Target, the regulatory protein Cro from Pseudomonas: MERISLSDFVTKIGQARVARALGCKPASIAKALKARRNIEVSVDTDGSCIAQEVRPFPSIAPDDLELQQAKSSSLA

Starting antibody Fv (heavy chain H: and light chain L:, each numbered sequentially; unprefixed residues are the target's): VH: QVQLVQSGAEVKKPGSSVKVSCKVSGGTIKNVIINWVRQAPGQGLEWMGRIDNKLRMTNYAQKFQGRVTITADESTSTAYMELSSLRSEDTAVYYCARRDKKLNKEIWGQGTMVTVSS VL: DIQMTQSPSSLSASVGDRVTITCQASQDVSINVNWYQHKPGKAPNLLISDASSLLTGVPSRFSGSGSGTHFTFTISSLQPEDIATYYCQHASFFTPITFGQGTKLEIK

A model of the two together, with the target as the first chain:
Amino acid sequence: MERISLSDFVTKIGQARVARALGCKPASIAKALKARRNIEVSVDTDGSCIAQEVRPFPSIAPDDLELQQAKSSSLA
Amino acid sequence: QVQLVQSGAEVKKPGSSVKVSCKVSGGTIKNVIINWVRQAPGQGLEWMGRIDNKLRMTNYAQKFQGRVTITADESTSTAYMELSSLRSEDTAVYYCARRDKKLNKEIWGQGTMVTVSS
Amino acid sequence: DIQMTQSPSSLSASVGDRVTITCQASQDVSINVNWYQHKPGKAPNLLISDASSLLTGVPSRFSGSGSGTHFTFTISSLQPEDIATYYCQHASFFTPITFGQGTKLEIK
Repeated sequence: MERISLSDFVTKIGQARVARALGCKPASIAKALKARRNIEVSVDTDGSCIAQEVRPFPSIAPDDLELQQAKSSSLA
Repeated sequence: QVQLVQSGAEVKKPGSSVKVSCKVSGGTIKNVIINWVRQAPGQGLEWMGRIDNKLRMTNYAQKFQGRVTITADESTSTAYMELSSLRSEDTAVYYCARRDKKLNKEIWGQGTMVTVSS
Repeated sequence: DIQMTQSPSSLSASVGDRVTITCQASQDVSINVNWYQHKPGKAPNLLISDASSLLTGVPSRFSGSGSGTHFTFTISSLQPEDIATYYCQHASFFTPITFGQGTKLEIK
């Protein structure tokens, strides 16, 4: 199996073909790309595909985000 | 149960074209990738290209780019490989093949001998 | 295109011998290497996919290993019916498929 990001896969073969490969509608691909979701596709040589999304765990809480921004400003 | 049945042997003159057929028997070509491979006498296996019938997409080996055209007809479950501007070096047995992941096998046609001579 | 270089080009061994064939890829191909057996007058036969996975019905004396650029194919105990030419192949959805030049195996 070979791995590729969803955005790179769309760049290589086009959105319509990616949708056919994954068994979904082109609009679903467009929405995922617009939302910048971190989706990785595993592709086999027989054309079968599995897509998986990677998300942060745990999620960044609002207070932690403010703290991270303050740290970045002090490093400048 | 699924078989790939290829067209018969052909003798061609240099500069002409050949079109080899590969019929899927006992199944469908829909959503199937068909690969084409050849072997010249005394030589190794050589991948020529493939057609992906799910994505309606073809890929060719650089060596054959511009001379090979791979197509498929879903209504007859038949794939085709056409090689143009034939040379004596194109004398070979030509195979079609597909993977069957459910059975964990690869299915090959019986081969088609193409002889290019003046 | 990715080049696959096999070694040796030919070899001769006795029944019961351990046989090893190697394949080098011109760049990193992960585990995306298959091994084929090809006997004269027959279609090629896929024995091993993804470097090490045996196909259905393939005898357990056949094995494969490797990743990246270096791959090994082994017959643990050579049988008379194993006379063939063996090929490694880089298989890819995104790039052209390529075969090694082959290794002709004969029995002494």

Nothing was tested at the bench, and every structure and change in binding described here is a computed prediction.

## Mutant 1: CDR-L1 and CDR-L3

The substitutions L:N32→D, L:S92→R and L:F94→K together gave a far poorer predicted binder than the starting design. Originally, L:N32 grazed M1 and E2, L:S92 hydrogen-bonded to E2, and L:F94 lay against E2, I4, F9, K12 and V43. The mutant could not be docked reliably. A lysine would plausibly suit that largely hydrophobic patch badly, but its effect was not isolated.

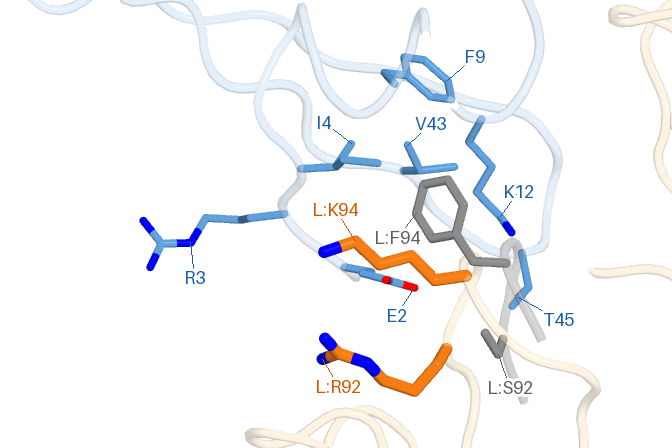
L:F94→K and L:S92→R near E2, I4, F9, K12 and V43, with old side chains gray, new ones orange and target residues blue. Throughout, dashed lines are the polar contacts of just the one model drawn; the text goes by what most predictions agree on, which may be fewer bonds.

## Mutant 2: CDR-H3 and CDR-L3

Combining H:K101→I, L:F93→R and L:F94→Y was predicted to be very harmful. Isoleucine could not reproduce the salt bridge from H:K101 to D44, arginine put a charge where L:F93 had touched the nonpolar F9 and V43, and tyrosine added a hydroxyl to the neighboring ring. No dependable complex emerged to show which mattered most.

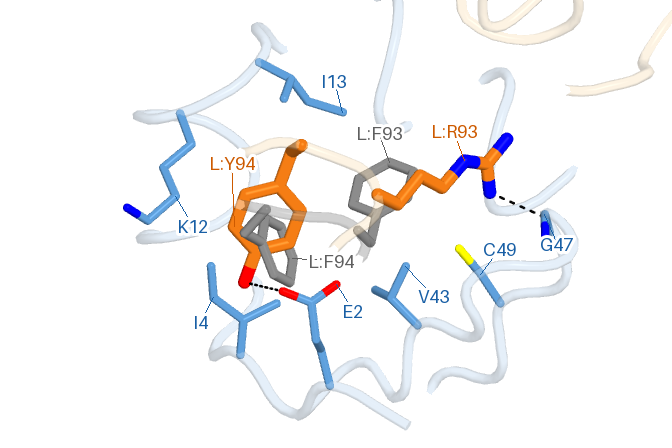
L:F94→Y and L:F93→R near E2, I4, K12, I13 and V43.

## Mutant 3: the CDR-L3 phenylalanines

With L:F93→L and L:F94→Y, predicted affinity was lower. Leucine kept the backbone hydrogen bond to E2 and the contact with V43 but missed F9, while tyrosine lost I4 and V43. L:D50 gained a hydrogen bond to the M1 backbone, but the heavy chain shed contacts with D46 and R20. Even these conservative substitutions seemed to cover the hydrophobic surface less well.

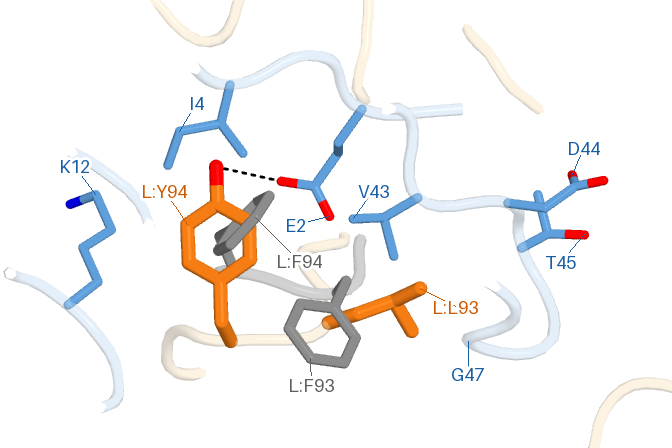
L:F94→Y and L:F93→L near E2, I4, K12 and V43.

## Mutant 4: CDR-H2 and CDR-L3

The predicted effect of H:K54→Y with L:F93→P was strongly negative. H:K54 had made hydrogen bonds with R20 and A21, and L:F93 had paired a backbone bond to E2 with nonpolar packing. Proline has neither an aromatic ring nor an amide hydrogen, but the mutant's placement was too uncertain to assign blame.

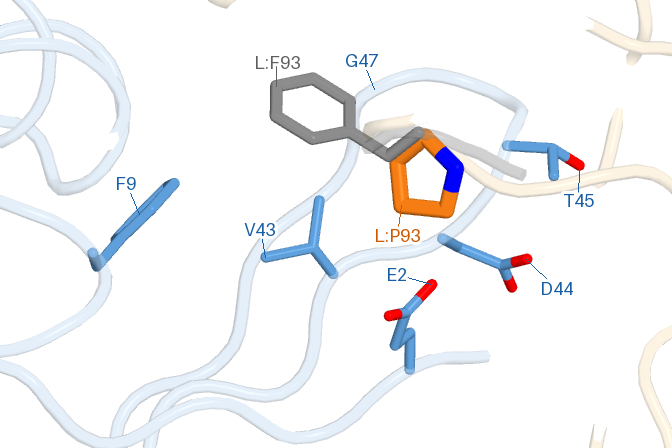
L:F93→P near E2, F9 and V43.

## Mutant 5: CDR-H1 and CDR-H2

H:I33→N and H:L55→D made a much poorer predicted binder. H:N33 added a hydrogen bond to the D46 backbone, H:D55 formed a salt bridge with R17, and H:K101 gained polar links to D46 and S48. However, the leucine's backbone bond to R17 and its packing against R17, R20 and A21 disappeared, as did the hold of H:K54 on R20 and A21. The new polar contacts apparently could not replace a close fit along this helix.

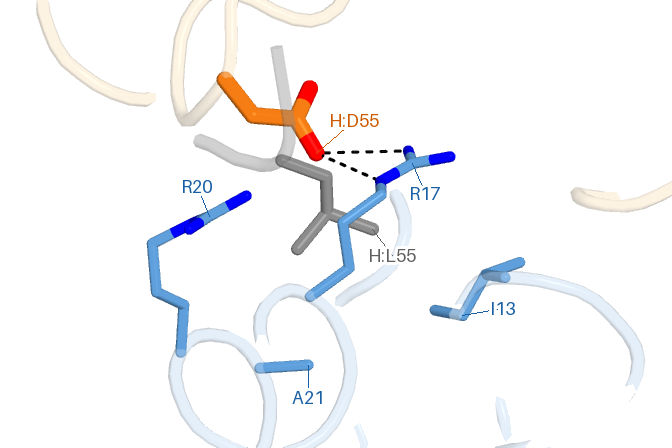
H:L55→D beside R17, R20 and A21.

## Mutant 6: light-chain position 94

On its own, L:F94→M lowered predicted affinity. Methionine still reached E2, I4, F9 and K12 but not V43, and the backbone bond from H:K54 to R20 was also lost. Hydrophobicity alone seemed insufficient here, since a flexible chain covered less of the patch than the phenyl ring.

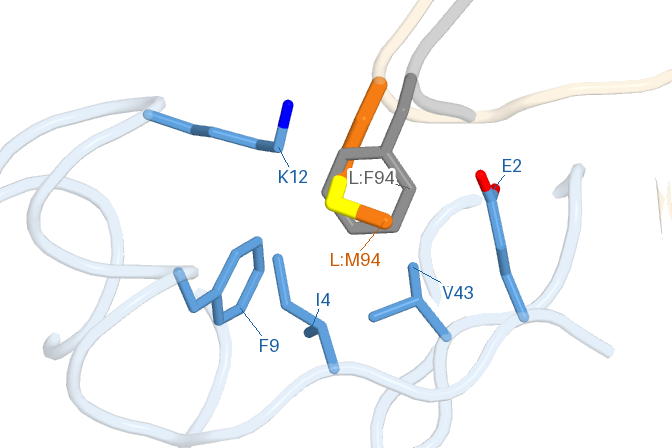
L:F94→M among E2, I4, F9, K12 and V43.

## Mutant 7: CDR-H2, CDR-L1 and CDR-L3

H:K54→F, L:I31→T and L:T95→Q were together predicted to be helpful, and this mutant became the current lead. H:F54 kept the backbone bond to R20 and packed against that arginine, giving up the lysine's contacts with A21. Elsewhere, H:K101 gained a salt bridge to D46 and both L:A91 and L:F93 reached T45, while H:R99 left D46.

An aromatic ring is a chemically sensible partner for arginine, and neither light-chain position touched the target steadily before or after. Still, none of the three was tested alone.

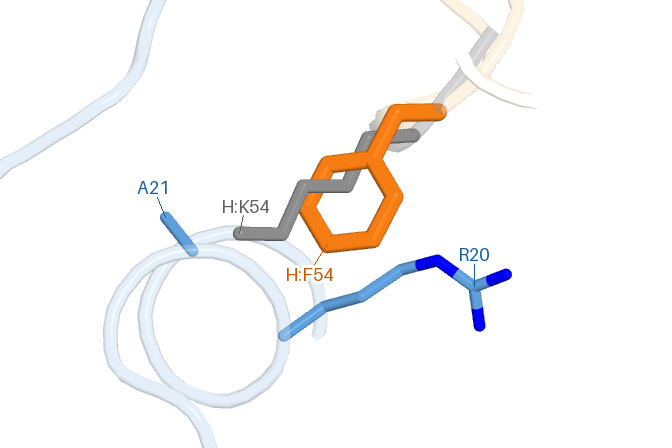
H:K54→F beside R20 and A21.

## Mutant 8: proline at light-chain position 92

Predicted affinity fell below that of the current lead with L:S92→P. The serine had hydrogen-bonded to E2, whereas proline only brushed it, and the adjacent L:F93 lost F9. Removing the hydroxyl and constraining the loop may both have contributed.

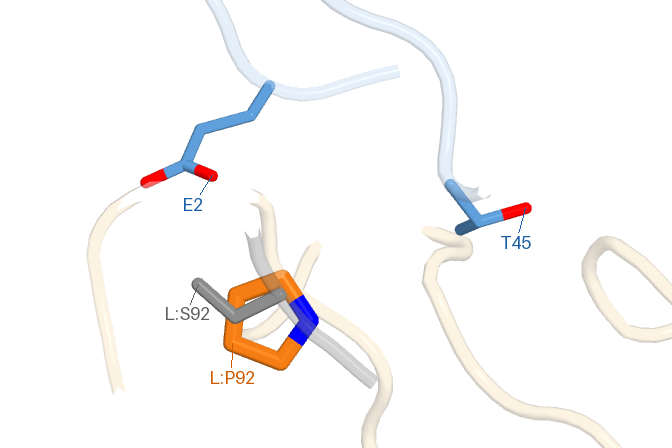
L:S92→P near E2 and T45.

## Mutant 9: arginine at light-chain position 92

L:S92→R was predicted to be harmful. Arginine replaced the serine's hydrogen bond with a salt bridge and packing against E2. Yet L:N32 lost its hydrogen bond to the M1 backbone, L:F93 lost F9, and H:L55 lost R20. Taken with the proline result, this suggested that a small polar residue served best, engaging E2 without disturbing its neighbors.

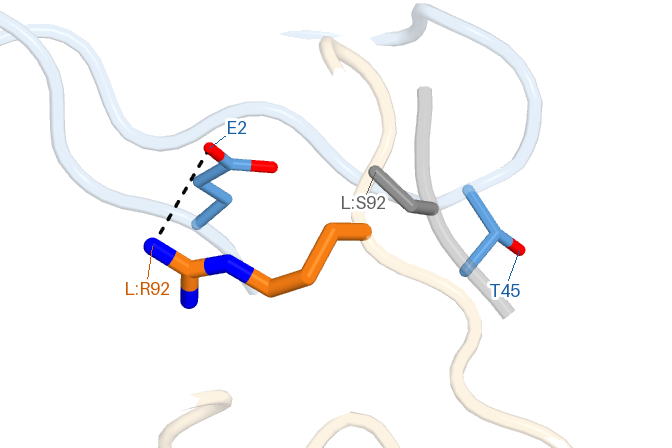
L:S92→R near E2 and T45.

## Mutant 10: light-chain position 32

For L:N32→Y, the predicted effect was negative. Tyrosine exchanged the asparagine's bond to the M1 backbone for one to the R3 backbone and rested against M1 and E2. Meanwhile L:A91 lost T45 and L:F93 lost F9, so the larger residue may have gained the target's N-terminus at the expense of CDR-L3.

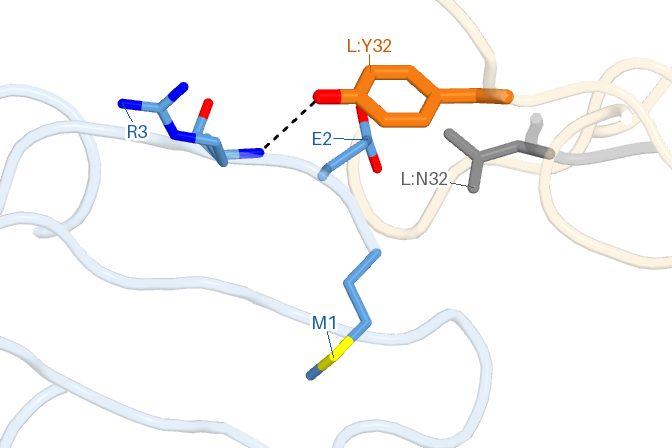
L:N32→Y near M1, E2 and R3.

## Mutant 11: light-chain position 93

L:F93→P alone produced a far poorer predicted binder. In the current lead, phenylalanine made a backbone bond to E2 and touched F9, I13, V43, T45 and G47. Proline lost that bond and contacted only E2, V43 and D44. L:A91 also left T45, although L:D50 gained a bond to the M1 backbone. The position thus appeared to be an anchor, and this substitution could by itself explain mutant 4.

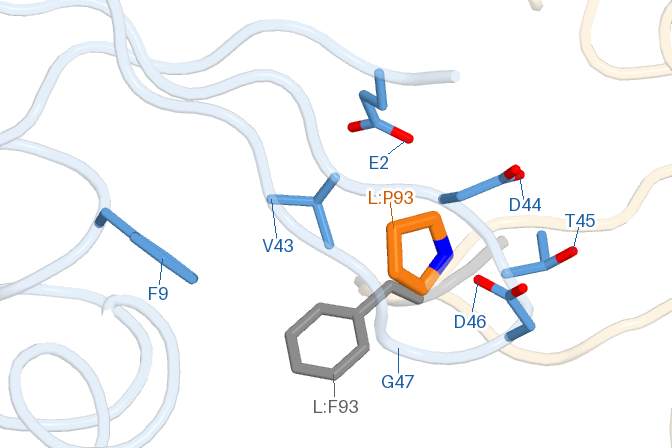
L:F93→P near E2, F9, V43, D44 and T45.

## Mutant 12: heavy-chain position 52

Lengthening an acidic side chain through H:D52→E reduced predicted affinity. Both residues made only glancing contact with D46, but in the mutant L:A91 lost T45 and L:F93 lost F9. A longer acid might sit awkwardly near D46, though the local contacts offered no clear explanation.

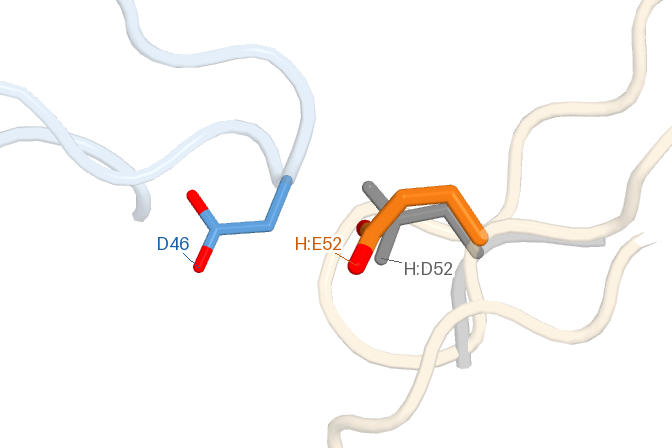
H:D52→E near D46.

## Mutant 13: heavy-chain positions 54 and 55

The pair H:F54→I and H:L55→S was predicted to be harmful. Isoleucine touched A21 and G47 but gave up both the backbone bond and the packing with R20. Serine kept the backbone bond to R17 and lay against it, without the leucine's reach to R20 and A21. L:A91 and L:F93 also lost T45. Leaving R20 uncovered was a plausible cost.

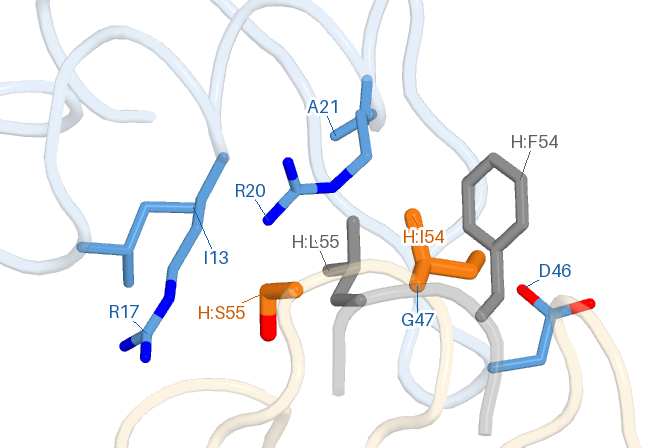
H:F54→I and H:L55→S near R17, R20, A21 and G47.

## Mutant 14: heavy-chain position 33

Trimming a single carbon with H:I33→V raised predicted affinity, and the substitution was carried into the current lead. Valine packed against D46 as isoleucine had, while H:F54 gained A21 and L:A91 lost T45. The smaller side chain may have let CDR-H2 settle closer, but this modest exchange of contacts did not establish a cause.

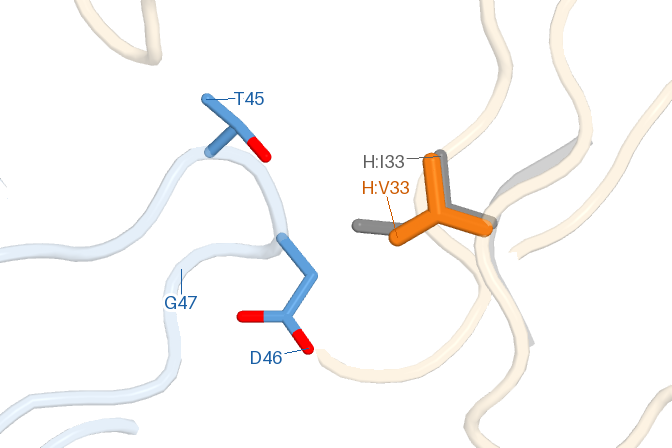
H:I33→V near T45, D46 and G47.

## Mutant 15: CDR-H1 and CDR-H3

H:T28→S with H:K105→L was predicted to be harmless, leaving affinity about the same. Neither position had a lasting contact with the target in either form, which fitted that result. The current lead was retained without them.

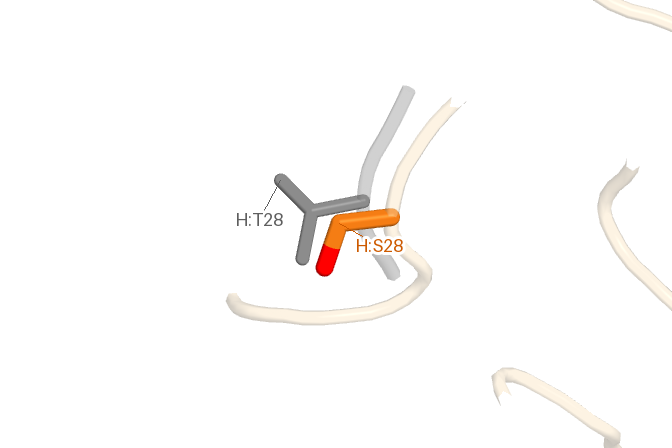
H:T28→S, with no target residue close enough to draw.

## Mutant 16: heavy-chain positions 28 and 52

Pairing H:T28→S with H:D52→N gave a better predicted binder, which became the current lead. H:S28 again stayed clear of the target. H:D52 had merely skirted D46 and G47, whereas asparagine hydrogen-bonded to the D46 backbone. The amide was the likelier source of the gain, since it removed a negative charge near an acidic loop and supplied a hydrogen-bond donor of similar size.

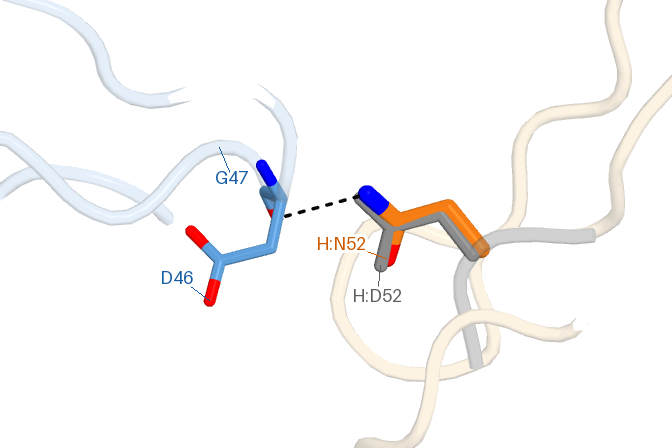
H:D52→N beside D46 and G47.

## Mutant 17: three positions in CDR-H2

Predicted affinity was far lower after H:N52→E, H:F54→T and H:L55→R. Glutamate lost the bond to D46, threonine lost R20 and A21, and arginine retained only A21 from the leucine's contacts. H:R56 also lost its backbone bond to R17, and H:K101 its salt bridge to D46. L:D50 gained a bond to the M1 backbone, but CDR-H2 had largely disengaged, perhaps partly because the new arginine faced a positively charged helix.

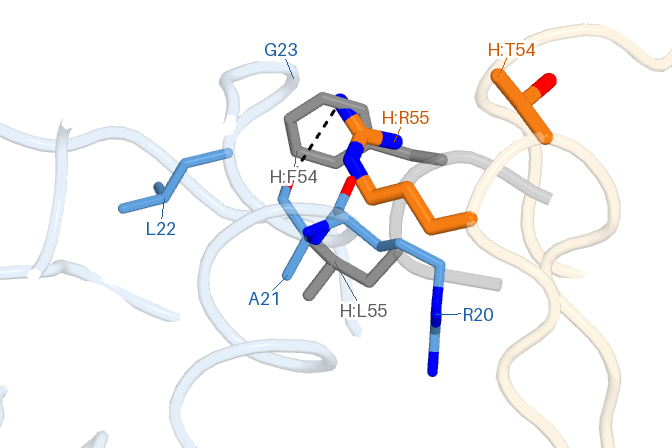
H:L55→R and H:F54→T near R20, A21, L22 and G23, with the old binder laid onto the new pose.

## The resulting design

Mutant 16 was the best overall, a far better predicted binder than the starting design, with a confidently modelled interface. It carried H:T28→S, H:I33→V, H:D52→N, H:K54→F, L:I31→T and L:T95→Q.

Its sequence: VH: QVQLVQSGAEVKKPGSSVKVSCKVSGGSIKNVVINWVRQAPGQGLEWMGRINNFLRMTNYAQKFQGRVTITADESTSTAYMELSSLRSEDTAVYYCARRDKKLNKEIWGQGTMVTVSS VL: DIQMTQSPSSLSASVGDRVTITCQASQDVSTNVNWYQHKPGKAPNLLISDASSLLTGVPSRFSGSGSGTHFTFTISSLQPEDIATYYCQHASFFQPITFGQGTKLEIK

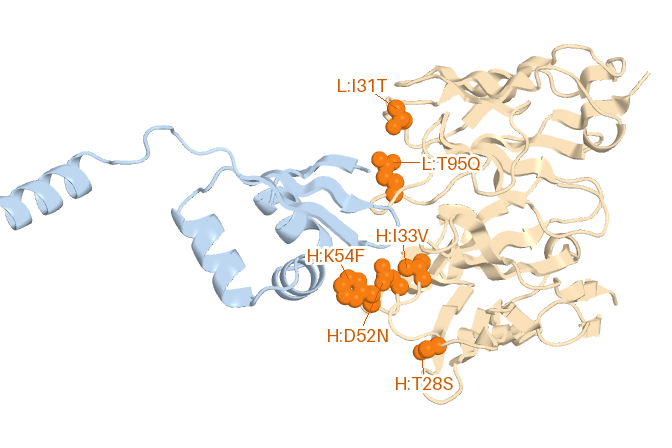
The whole final complex, with the target pale blue, the binder pale orange and side chains that differ from the start as orange spheres.

## What the target wants

The predictions favored phenylalanines at L:93 and L:94, covering the hydrophobic surface around I4, F9, I13 and V43. Beside them, the compact polar residues L:S92 and L:N32 held E2 and the M1 backbone.

Along the helix bearing R17, R20 and A21, the preferred design combined an aromatic H:F54 and an aliphatic H:L55 with backbone hydrogen bonds to the arginines, while H:M57 covered I13 and R17. At the acidic stretch from D44 to D46, it used a positive H:K101, a neutral donor in H:N52 and a small nonpolar H:V33.

The predictions argued against replacing either CDR-L3 phenylalanine, placing proline at L:92 or L:93, enlarging L:32 or L:92, and putting an acid at H:52. Charged or small polar residues at H:55 also fared poorly, though they were tested only in combination. New salt bridges and hydrogen bonds were not enough to raise predicted affinity when they came at the cost of existing packing.